# Editing a nanobody against an SCP domain-containing protein

The target is an SCP domain-containing protein from Cellulomonas triticagri.

Target sequence: MQAYGVGGLGAAVNAARANAGLPALSVSGSSNLQDHAAAMAAAGSIWHGGSDHIVGWVQPVSDSQMIQAYLNSPGHRAWILKEGKSSVSIGAVTINGRLYTAMRFS

Starting nanobody, numbered sequentially along the chain: QVQLVESGGGSVQAGGSLRLSCAASGSTFSINTMGWFRQAPGKEREGVAALNIGAGGTYYANSVKGRFTVSLDNAKNTVYLQMNSLKPEDTALYYCAAHRNRNGIEPEPDDMDYWGQGTQVTVSA

Modelled complex:
Amino acid sequence: MQAYGVGGLGAAVNAARANAGLPALSVSGSSNLQDHAAAMAAAGSIWHGGSDHIVGWVQPVSDSQMIQAYLNSPGHRAWILKEGKSSVSIGAVTINGRLYTAMRFS
Amino acid sequence: QVQLVESGGGSVQAGGSLRLSCAASGSTFSINTMGWFRQAPGKEREGVAALNIGAGGTYYANSVKGRFTVSLDNAKNTVYLQMNSLKPEDTALYYCAAHRNRNGIEPEPDDMDYWGQGTQVTVSA
């Protein structure tokens, strides 16, 4: 299991926001979200770390495919495109060609 | 065309267990996720648990994680929900649902391609 850089994921979030006419978010990592993504990857199961989180995986590993998977789900798209948010915190890991992410919008 | 048929609902006292079954039939080769939703009176339908067929991986709502287990019998095209340590707040109409997407995001109602009719679970104090 390897920690995965969050910059590309954040850029993909902000590309989706720009296409919707929304301001970009500040992108950061978070040790709590990183630990949560690692726990999900180790268990092979996903669950929320908090009420303002979205969680998921894609295979193969891809920043754009992860964000597209969220955007194709109306509830998850609503979090990515939510007005009044200024930042996104991301935790991400890879295991066996699968990318797990946890994201919090604030 | 896919049909989903639930069974196993019923009434049980708090602390008890039930096992729900969802048998899938028809053009099932295109299904990549099967799972369970529930709806209590006056509430929105919520995802409970799901399983990715083939790729592997599960989802659990926090309210059921550690108490409920989703599993698959590939030979019977049947998914199960084992519900242990049931609480009155688990009382709801439980639906089986399925979709064709291969990713592992939290299942939401608008994501689903197919739905069962629902089976009632009632947990008394």
């Amino acid at each position: 299991m390897q920690a995965y850089g969050v910059g590309g994921l954040g850029a993909a979030v902000n590309a989706a926001r720009a296409n919707a006419g929304l301001p970009a978010l500040s992108v950061s990592g978070s040790s709590n979200l990183q630990d949560h993504a690692a726990a999900m990857a180790a268990a092979g199961s996903i669950w929320h770390g908090g009420s303002d989180h979205i969680v998921g995986w894609v295979q193969p590993v891809s920043d754009s495919q992860m964000i597209q998977a969220y955007l194709n789900s109306p509830g998850h798209r609503a979090w990515i495109l939510k007005e009044g948010k200024s930042s996104v915190s991301i935790g991400a890991v890879t295991i066996n060609g699968r990318l797990y992410t946890a994201m919090r919008f604030s | 065309q896919v049909q989903l048929v639930e069974s196993g609902g019923g009434s049980v006292q708090a602390g008890g267990s039930l096992r729900l079954s969802c048998a899938a039939s028809g053009s099932t080769f295109s299904i990549n996720t099967m799972g369970w939703f529930r709806q209590a009176p006056g509430k929105e339908r919520e995802g409970v648990a799901a399983l990715n067929i083939g790729a592997g991986g599960t989802y659990y709502a926090n309210s059921v994680k550690g108490r409920f287990t989703v599993s698959l019998d590939n030979a019977k095209n049947t998914v199960y929900l084992q519900m242990n340590s049931l609480k009155p707040e688990d009382t709801a109409l439980y639906y089986c649902a399925a979709h064709r997407n291969r990713n592992g995001i939290e299942p939401e109602p608008d994501d689903m391609d197919y739905w069962g009719q629902g089976t009632q679970v009632t947990v008394s104090a």

All structures and binding effects described here are computed, and none has been measured.

## 1. Y59->H

The binder's Y59, in CDR2, rests against the target's I46. With Y59->H, predicted binding is much weaker than for the starting design. The variant has no reliable docked position and is dropped. Histidine's smaller, more polar ring may be a poor partner for an oily isoleucine.

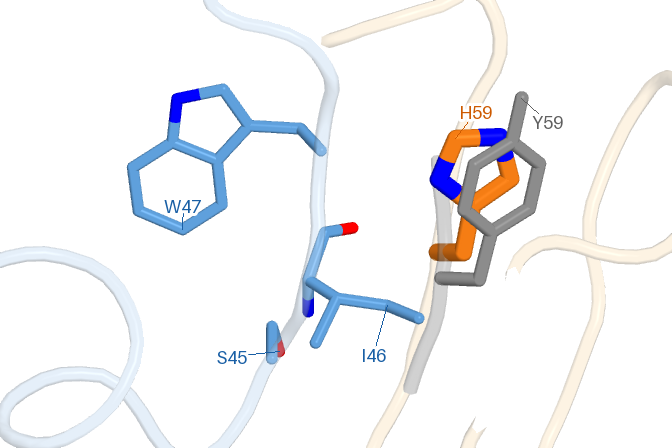
Y59->H near the target's S45, I46 and W47, with the old side chain gray, the new one orange and target residues blue. These views use one predicted model apiece and draw its polar contacts as dashes; the text goes by what most predictions agree on, which may be fewer bonds.

## 2. Y59->F

This edit removes only the hydroxyl from the tyrosine lying against the target's I46. Predicted affinity after Y59->F is maintained, and the starting design stays. Phenylalanine keeps the I46 contact, suggesting that the six-membered ring matters and the hydroxyl is dispensable.

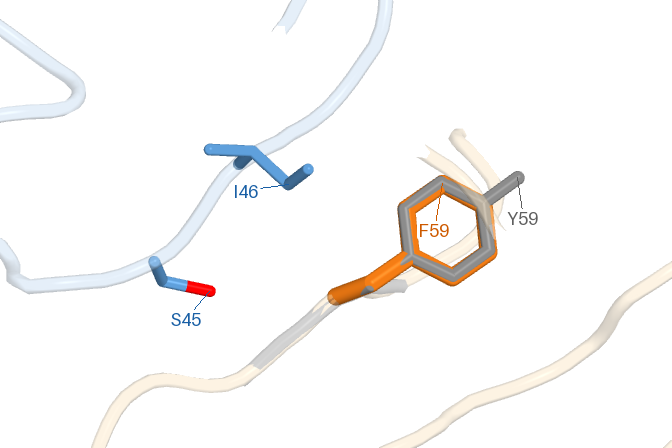
Y59->F beside the target's S45 and I46.

## 3. G104->S, I105->Y, D111->F

In CDR3, G104 forms a backbone hydrogen bond with the target's W57, I105 contacts its A69, Y70 and H76, and D111 hydrogen-bonds to its S73. Replacing all three sharply lowers predicted affinity. The variant cannot be placed with confidence and is discarded. Added bulk or the loss of aspartate's hydrogen bond could be responsible, but the edits cannot be separated.

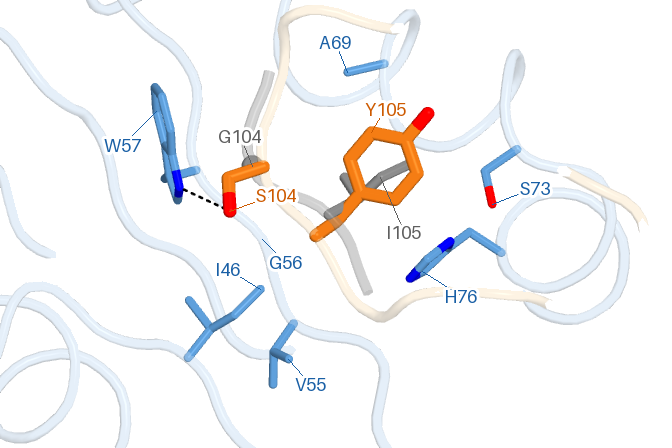
I105->Y and G104->S among target residues including W57, A69 and H76.

## 4. I105->L

Here only I105 changes, where it meets the target's A69, Y70 and H76. The predicted outcome of I105->L is an improvement, making this the best design so far. Leucine keeps Y70 and H76 but leaves A69. It is similarly hydrophobic and branches farther from the backbone, so the gain plausibly comes from a more comfortable shape.

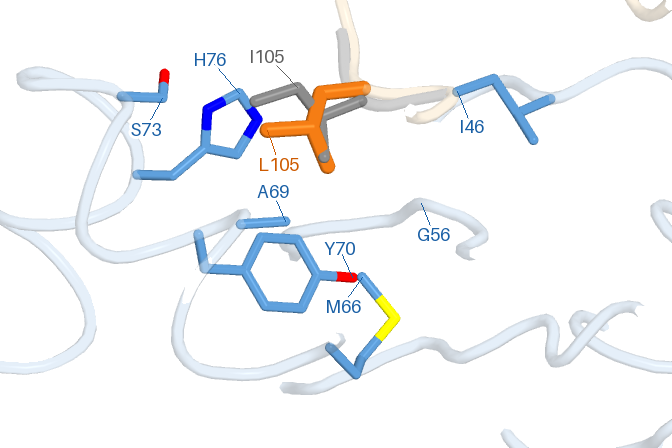
I105->L with the target's A69, Y70, H76 and their neighbors.

## 5. H99->N, N101->G, N103->Y

Of these CDR3 residues, H99 and N101 make no lasting target contact, while N103 touches the target's A69. If the binder takes on all three edits, its predicted engagement is severely impaired, so none is kept. Tyrosine still touches A69 and the others remain out of contact, leaving the loss unexplained. A change in loop shape is one possibility.

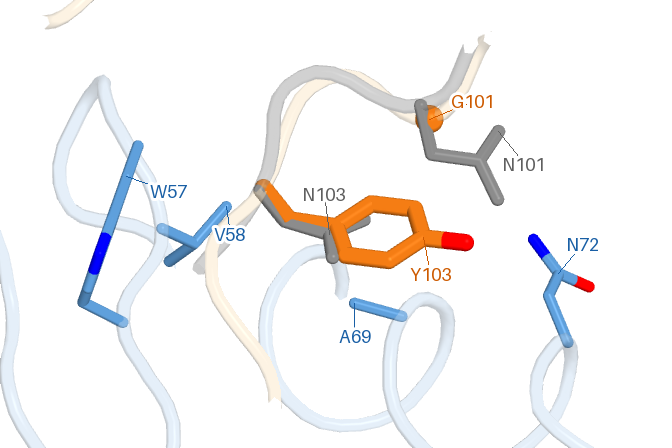
N103->Y and N101->G near the target's W57, V58, A69 and N72.

## 6. L105->I, P107->F, D110->Y

The binder's L105 lies against the target's Y70 and H76, P107 has no regular target contact, and D110 touches the target's P74. This form is predicted to perform far worse than the best design so far. No credible complex emerges, and it is dropped. The starting design docked with isoleucine at 105, so suspicion falls more on the new aromatics, one of which replaces a loop-stiffening proline.

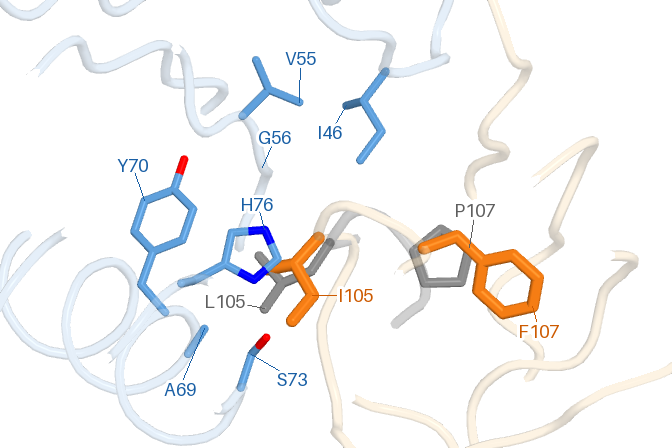
L105->I and P107->F near target residues including Y70, S73 and H76.

## 7. Y59->R, G104->P, D111->S

The binder's Y59 contacts the target's I46, while G104 and D111 hydrogen-bond to its W57 and S73, respectively. Against the best design so far, this variant's predicted binding is much weaker. Its placement is uncertain, and it is rejected. Arginine puts charge beside a hydrophobic residue, proline lacks a backbone NH, and serine removes a carboxylate. Any of these might contribute.

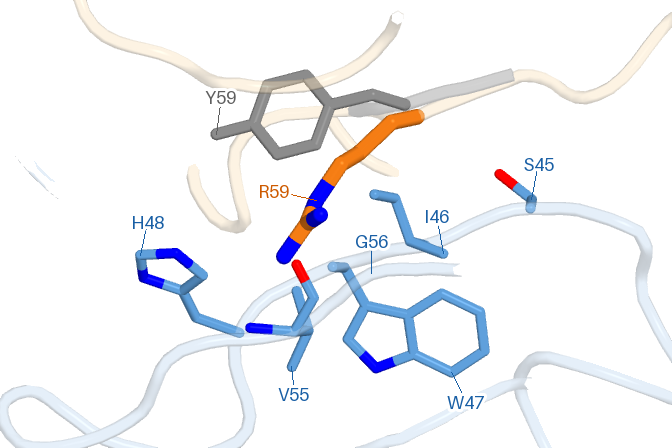
Y59->R, with the variant laid onto the earlier design's pose, near target residues including I46, W47 and H48.

## 8. N103->Y

This edit from variant 5 now appears alone, at the residue touching the target's A69. Predicted affinity worsens, and asparagine stays. Tyrosine contacts the target's V58 as well as A69, but the ring may be too bulky to sit well there. The loss is smaller than in variant 5, suggesting that the edits at 99 and 101 together added to that one.

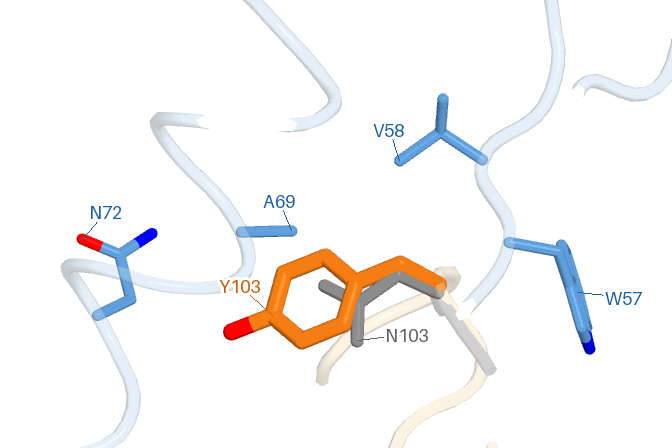
N103->Y beside the target's W57, V58, A69 and N72.

## 9. G57->L, D110->I

Consider G57->L in CDR2, where glycine grazes the target's G44 and R98, together with D110->I beside the target's P74. Predicted affinity is greatly lowered, and neither edit is kept. Leucine presses against the target's G44, W57 and R98, and isoleucine retains P74. However, the binder's A55 and G56 lose their backbone hydrogen bonds to R98. Leucine may be crowding that turn, although its effect is not isolated.

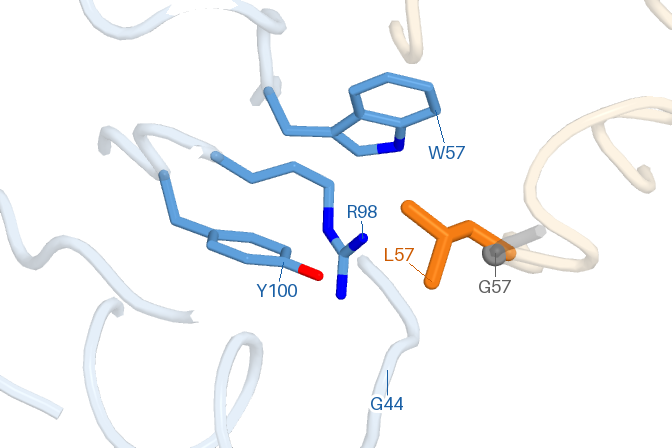
G57->L among the target's G44, W57, R98 and Y100.

## 10. A55->P, R102->F

The binder's A55 hydrogen-bonds through its backbone to the target's R98, and R102 only brushes the target's W57. The predicted outcome of this pair is a loss, so both are dropped. Proline preserves the R98 bond, and phenylalanine settles against the target's W57 and Q59. These contacts do not explain the decline.

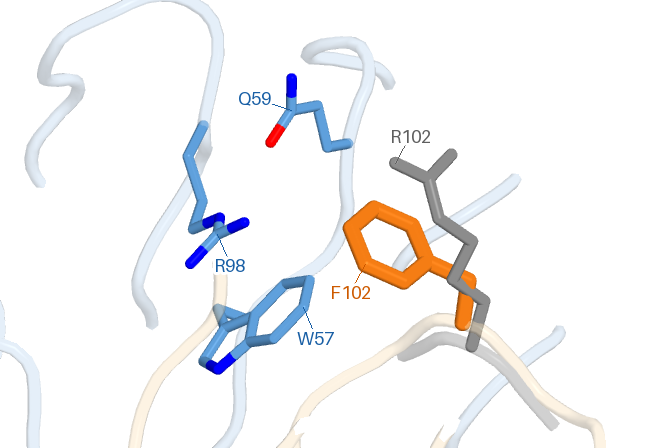
R102->F near the target's W57, Q59 and R98.

## 11. G54->R, D113->E

Neither G54 in CDR2 nor D113 in CDR3 has a persistent target contact. With both edits, the binder's engagement is predicted to be enhanced, and this becomes the best design so far. The new residues also stay clear of the target, and the binder's D110 loses touch with the target's P74. The contacts offer no explanation, though an indirect effect on the loops is possible.

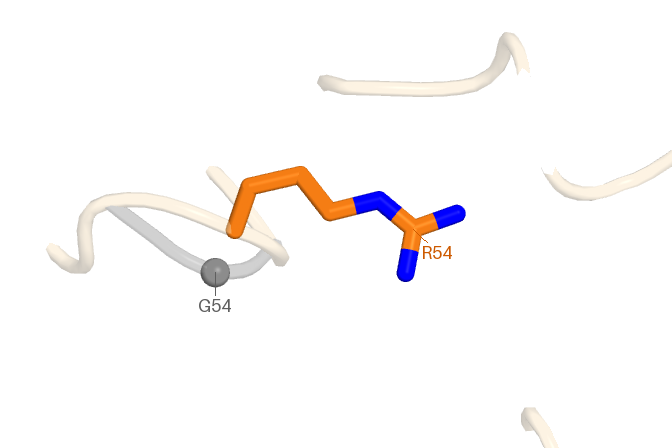
G54->R, with no target residue close enough to be drawn.

## 12. T58->K, R102->S, N103->G

The binder's T58 pairs its backbone with the target's G44 and I46 and hydrogen-bonds to its S45. R102 skims the target's W57, and N103 now contacts its V58 and A69. This form is predicted to perform worse than the best design so far and is set aside.

Lysine keeps the backbone pairing but merely leans on S45, serine still skims W57, and glycine leaves A69. The binder's G56 also loses its bond to the target's R98. These losses probably outweigh new contacts from the binder's A55 and Y60 to the target's W57 and S45.

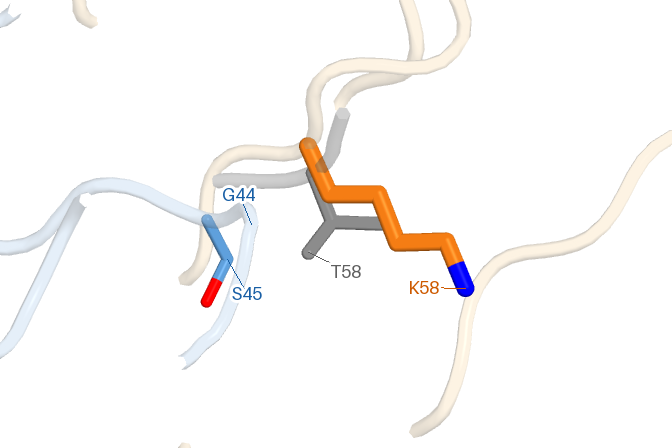
T58->K beside the target's G44 and S45.

## 13. N52->G

The binder's N52, in CDR2, lies against the target's W57. With N52->G, predicted binding is weaker than for the best design so far, so asparagine stays. Glycine loses the W57 contact, and the binder's G56 loses its hydrogen bond to the target's R98. Asparagine therefore seems both to touch the target and to steady the neighboring turn.

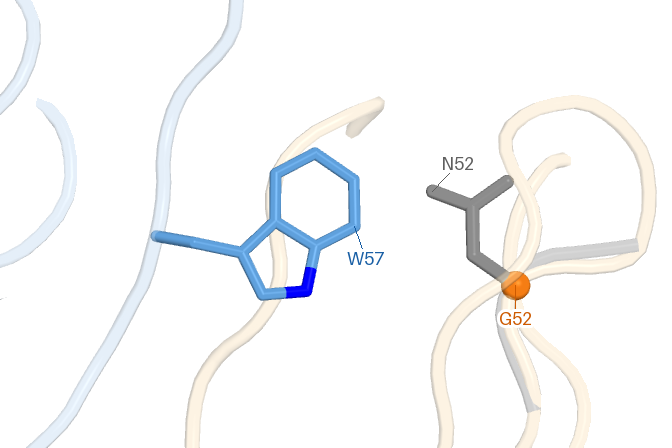
N52->G beside the target's W57.

## 14. R102->I, E106->S, M112->V

In CDR3, R102 grazes the target's W57, E106 touches and hydrogen-bonds to its H48, and M112 has no consistent target contact. Predicted affinity improves with these edits, giving a new best design so far.

Serine hydrogen-bonds to both H48 and H76 of the target, while isoleucine and valine make no new contacts. The binder's Y59 gains the target's W47 and D110 regains P74, although E108 loses its hydrogen bonds to the target's S73 and G75. A short side chain bridging the histidines is a plausible benefit, but the credit belongs to the edits as a set.

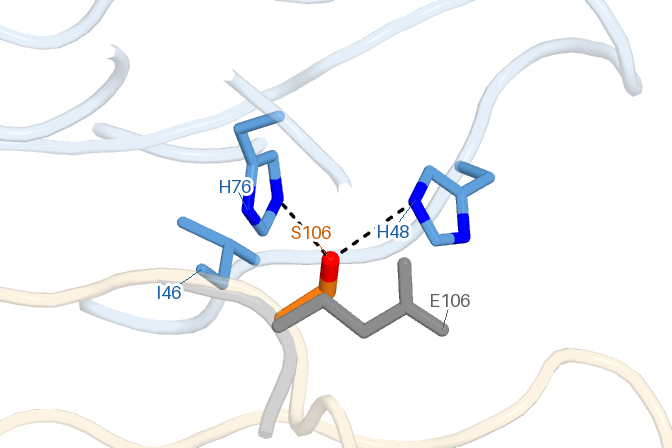
E106->S with the target's I46, H48 and H76.

## 15. S106->H

Consider S106->H, which replaces the serine linking the target's H48 and H76. Predicted affinity is drastically lowered. No dependable binding arrangement is found, and serine stays. Both serine and the flexible glutamate were accommodated here, so a rigid ring probably fits poorly between the target's histidines.

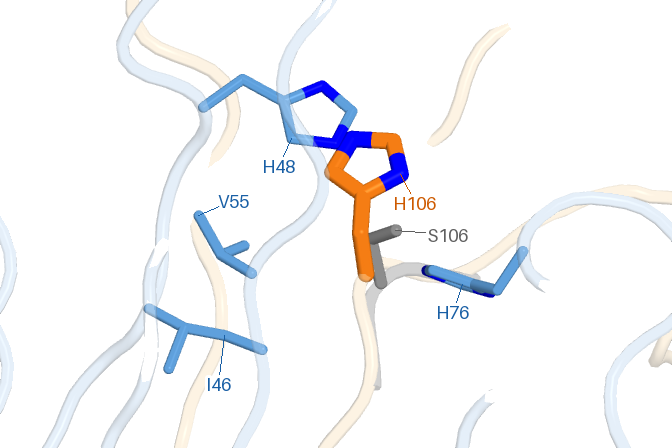
S106->H among the target's I46, H48, V55 and H76.

## 16. Y59->Q

The binder's Y59 now touches the target's I46, W47 and H48. The predicted outcome of Y59->Q is a large loss. The variant does not dock convincingly and is discarded. Together with the histidine and phenylalanine results, this suggests that the position needs a broad, largely nonpolar ring.

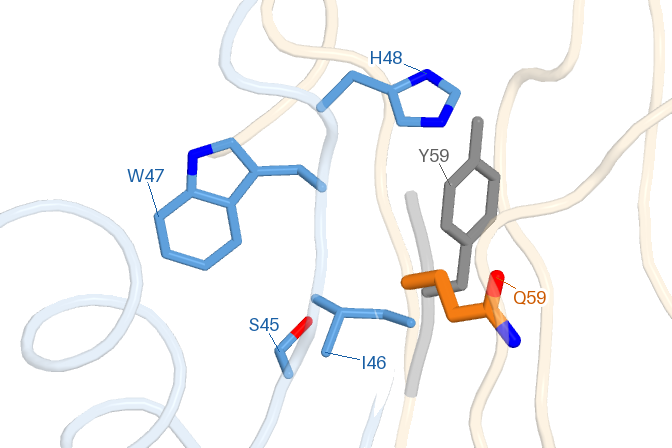
Y59->Q near the target's S45, I46, W47 and H48.

## 17. N103->D

The binder's N103 sits against the target's V58 and A69. If the binder takes on N103->D, its predicted engagement is preserved, and with no clear gain asparagine stays. Aspartate has nearly the same shape and keeps both contacts. Given the tyrosine result, size appears to matter more here than charge.

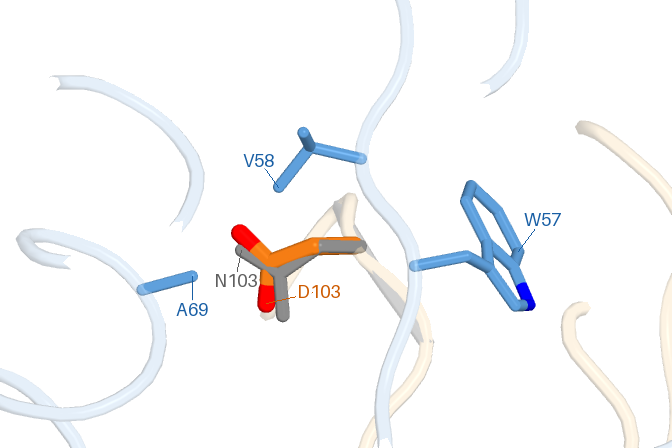
N103->D beside the target's W57, V58 and A69.

## The best design overall

Variant 14 is the best design, carrying G54->R, R102->I, I105->L, E106->S, M112->V and D113->E. Its interface is confidently modelled, and it is predicted to bind far better than the starting nanobody.

Final sequence: QVQLVESGGGSVQAGGSLRLSCAASGSTFSINTMGWFRQAPGKEREGVAALNIRAGGTYYANSVKGRFTVSLDNAKNTVYLQMNSLKPEDTALYYCAAHRNINGLSPEPDDVEYWGQGTQVTVSA

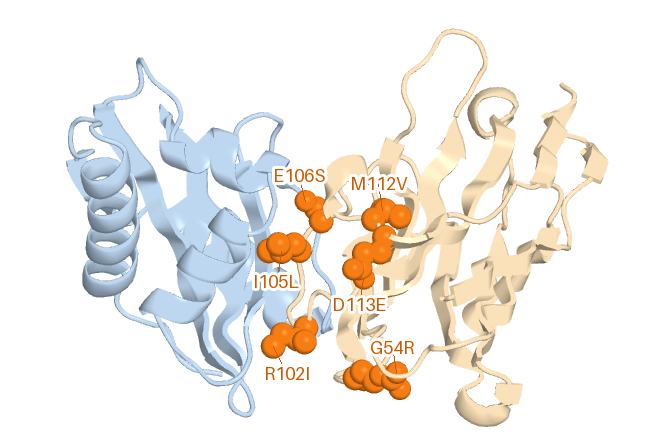
The whole final complex, with the target pale blue, the binder pale orange and side chains that differ from the start shown as orange spheres.

## What this target wants from a binder

The predictions favor an interface built on backbone hydrogen bonds. The binder's T58 and Y60 pair with the target's loop at G44 and I46, G104 pairs with its W57, and A55 and G56 bond to its R98. Framework residues N62 and K65 add contacts with the target's H48 and W47. Keeping N52, T58 and the glycines at 57 and 104 looks safest, although only N52 was edited alone.

Among binder side chains, the predictions favor tyrosine or phenylalanine at 59 against the target's I46, and leucine over isoleucine at 105 against its Y70 and H76. Position 103 suits a compact asparagine or aspartate. At 106, the best design uses a small hydrogen-bonding serine between the target's H48 and H76. E108, D110 and D111 cover the target's stretch from S73 to H76.

The predictions argue against histidine or glutamine at 59, tyrosine at 103, histidine at 106 and glycine at 52, and against crowding the turn that holds the target's R98. Bulkier side chains that reached more of the target repeatedly accompanied weaker predicted binding, so fit and intact backbone bonds appear to count for more than added contact.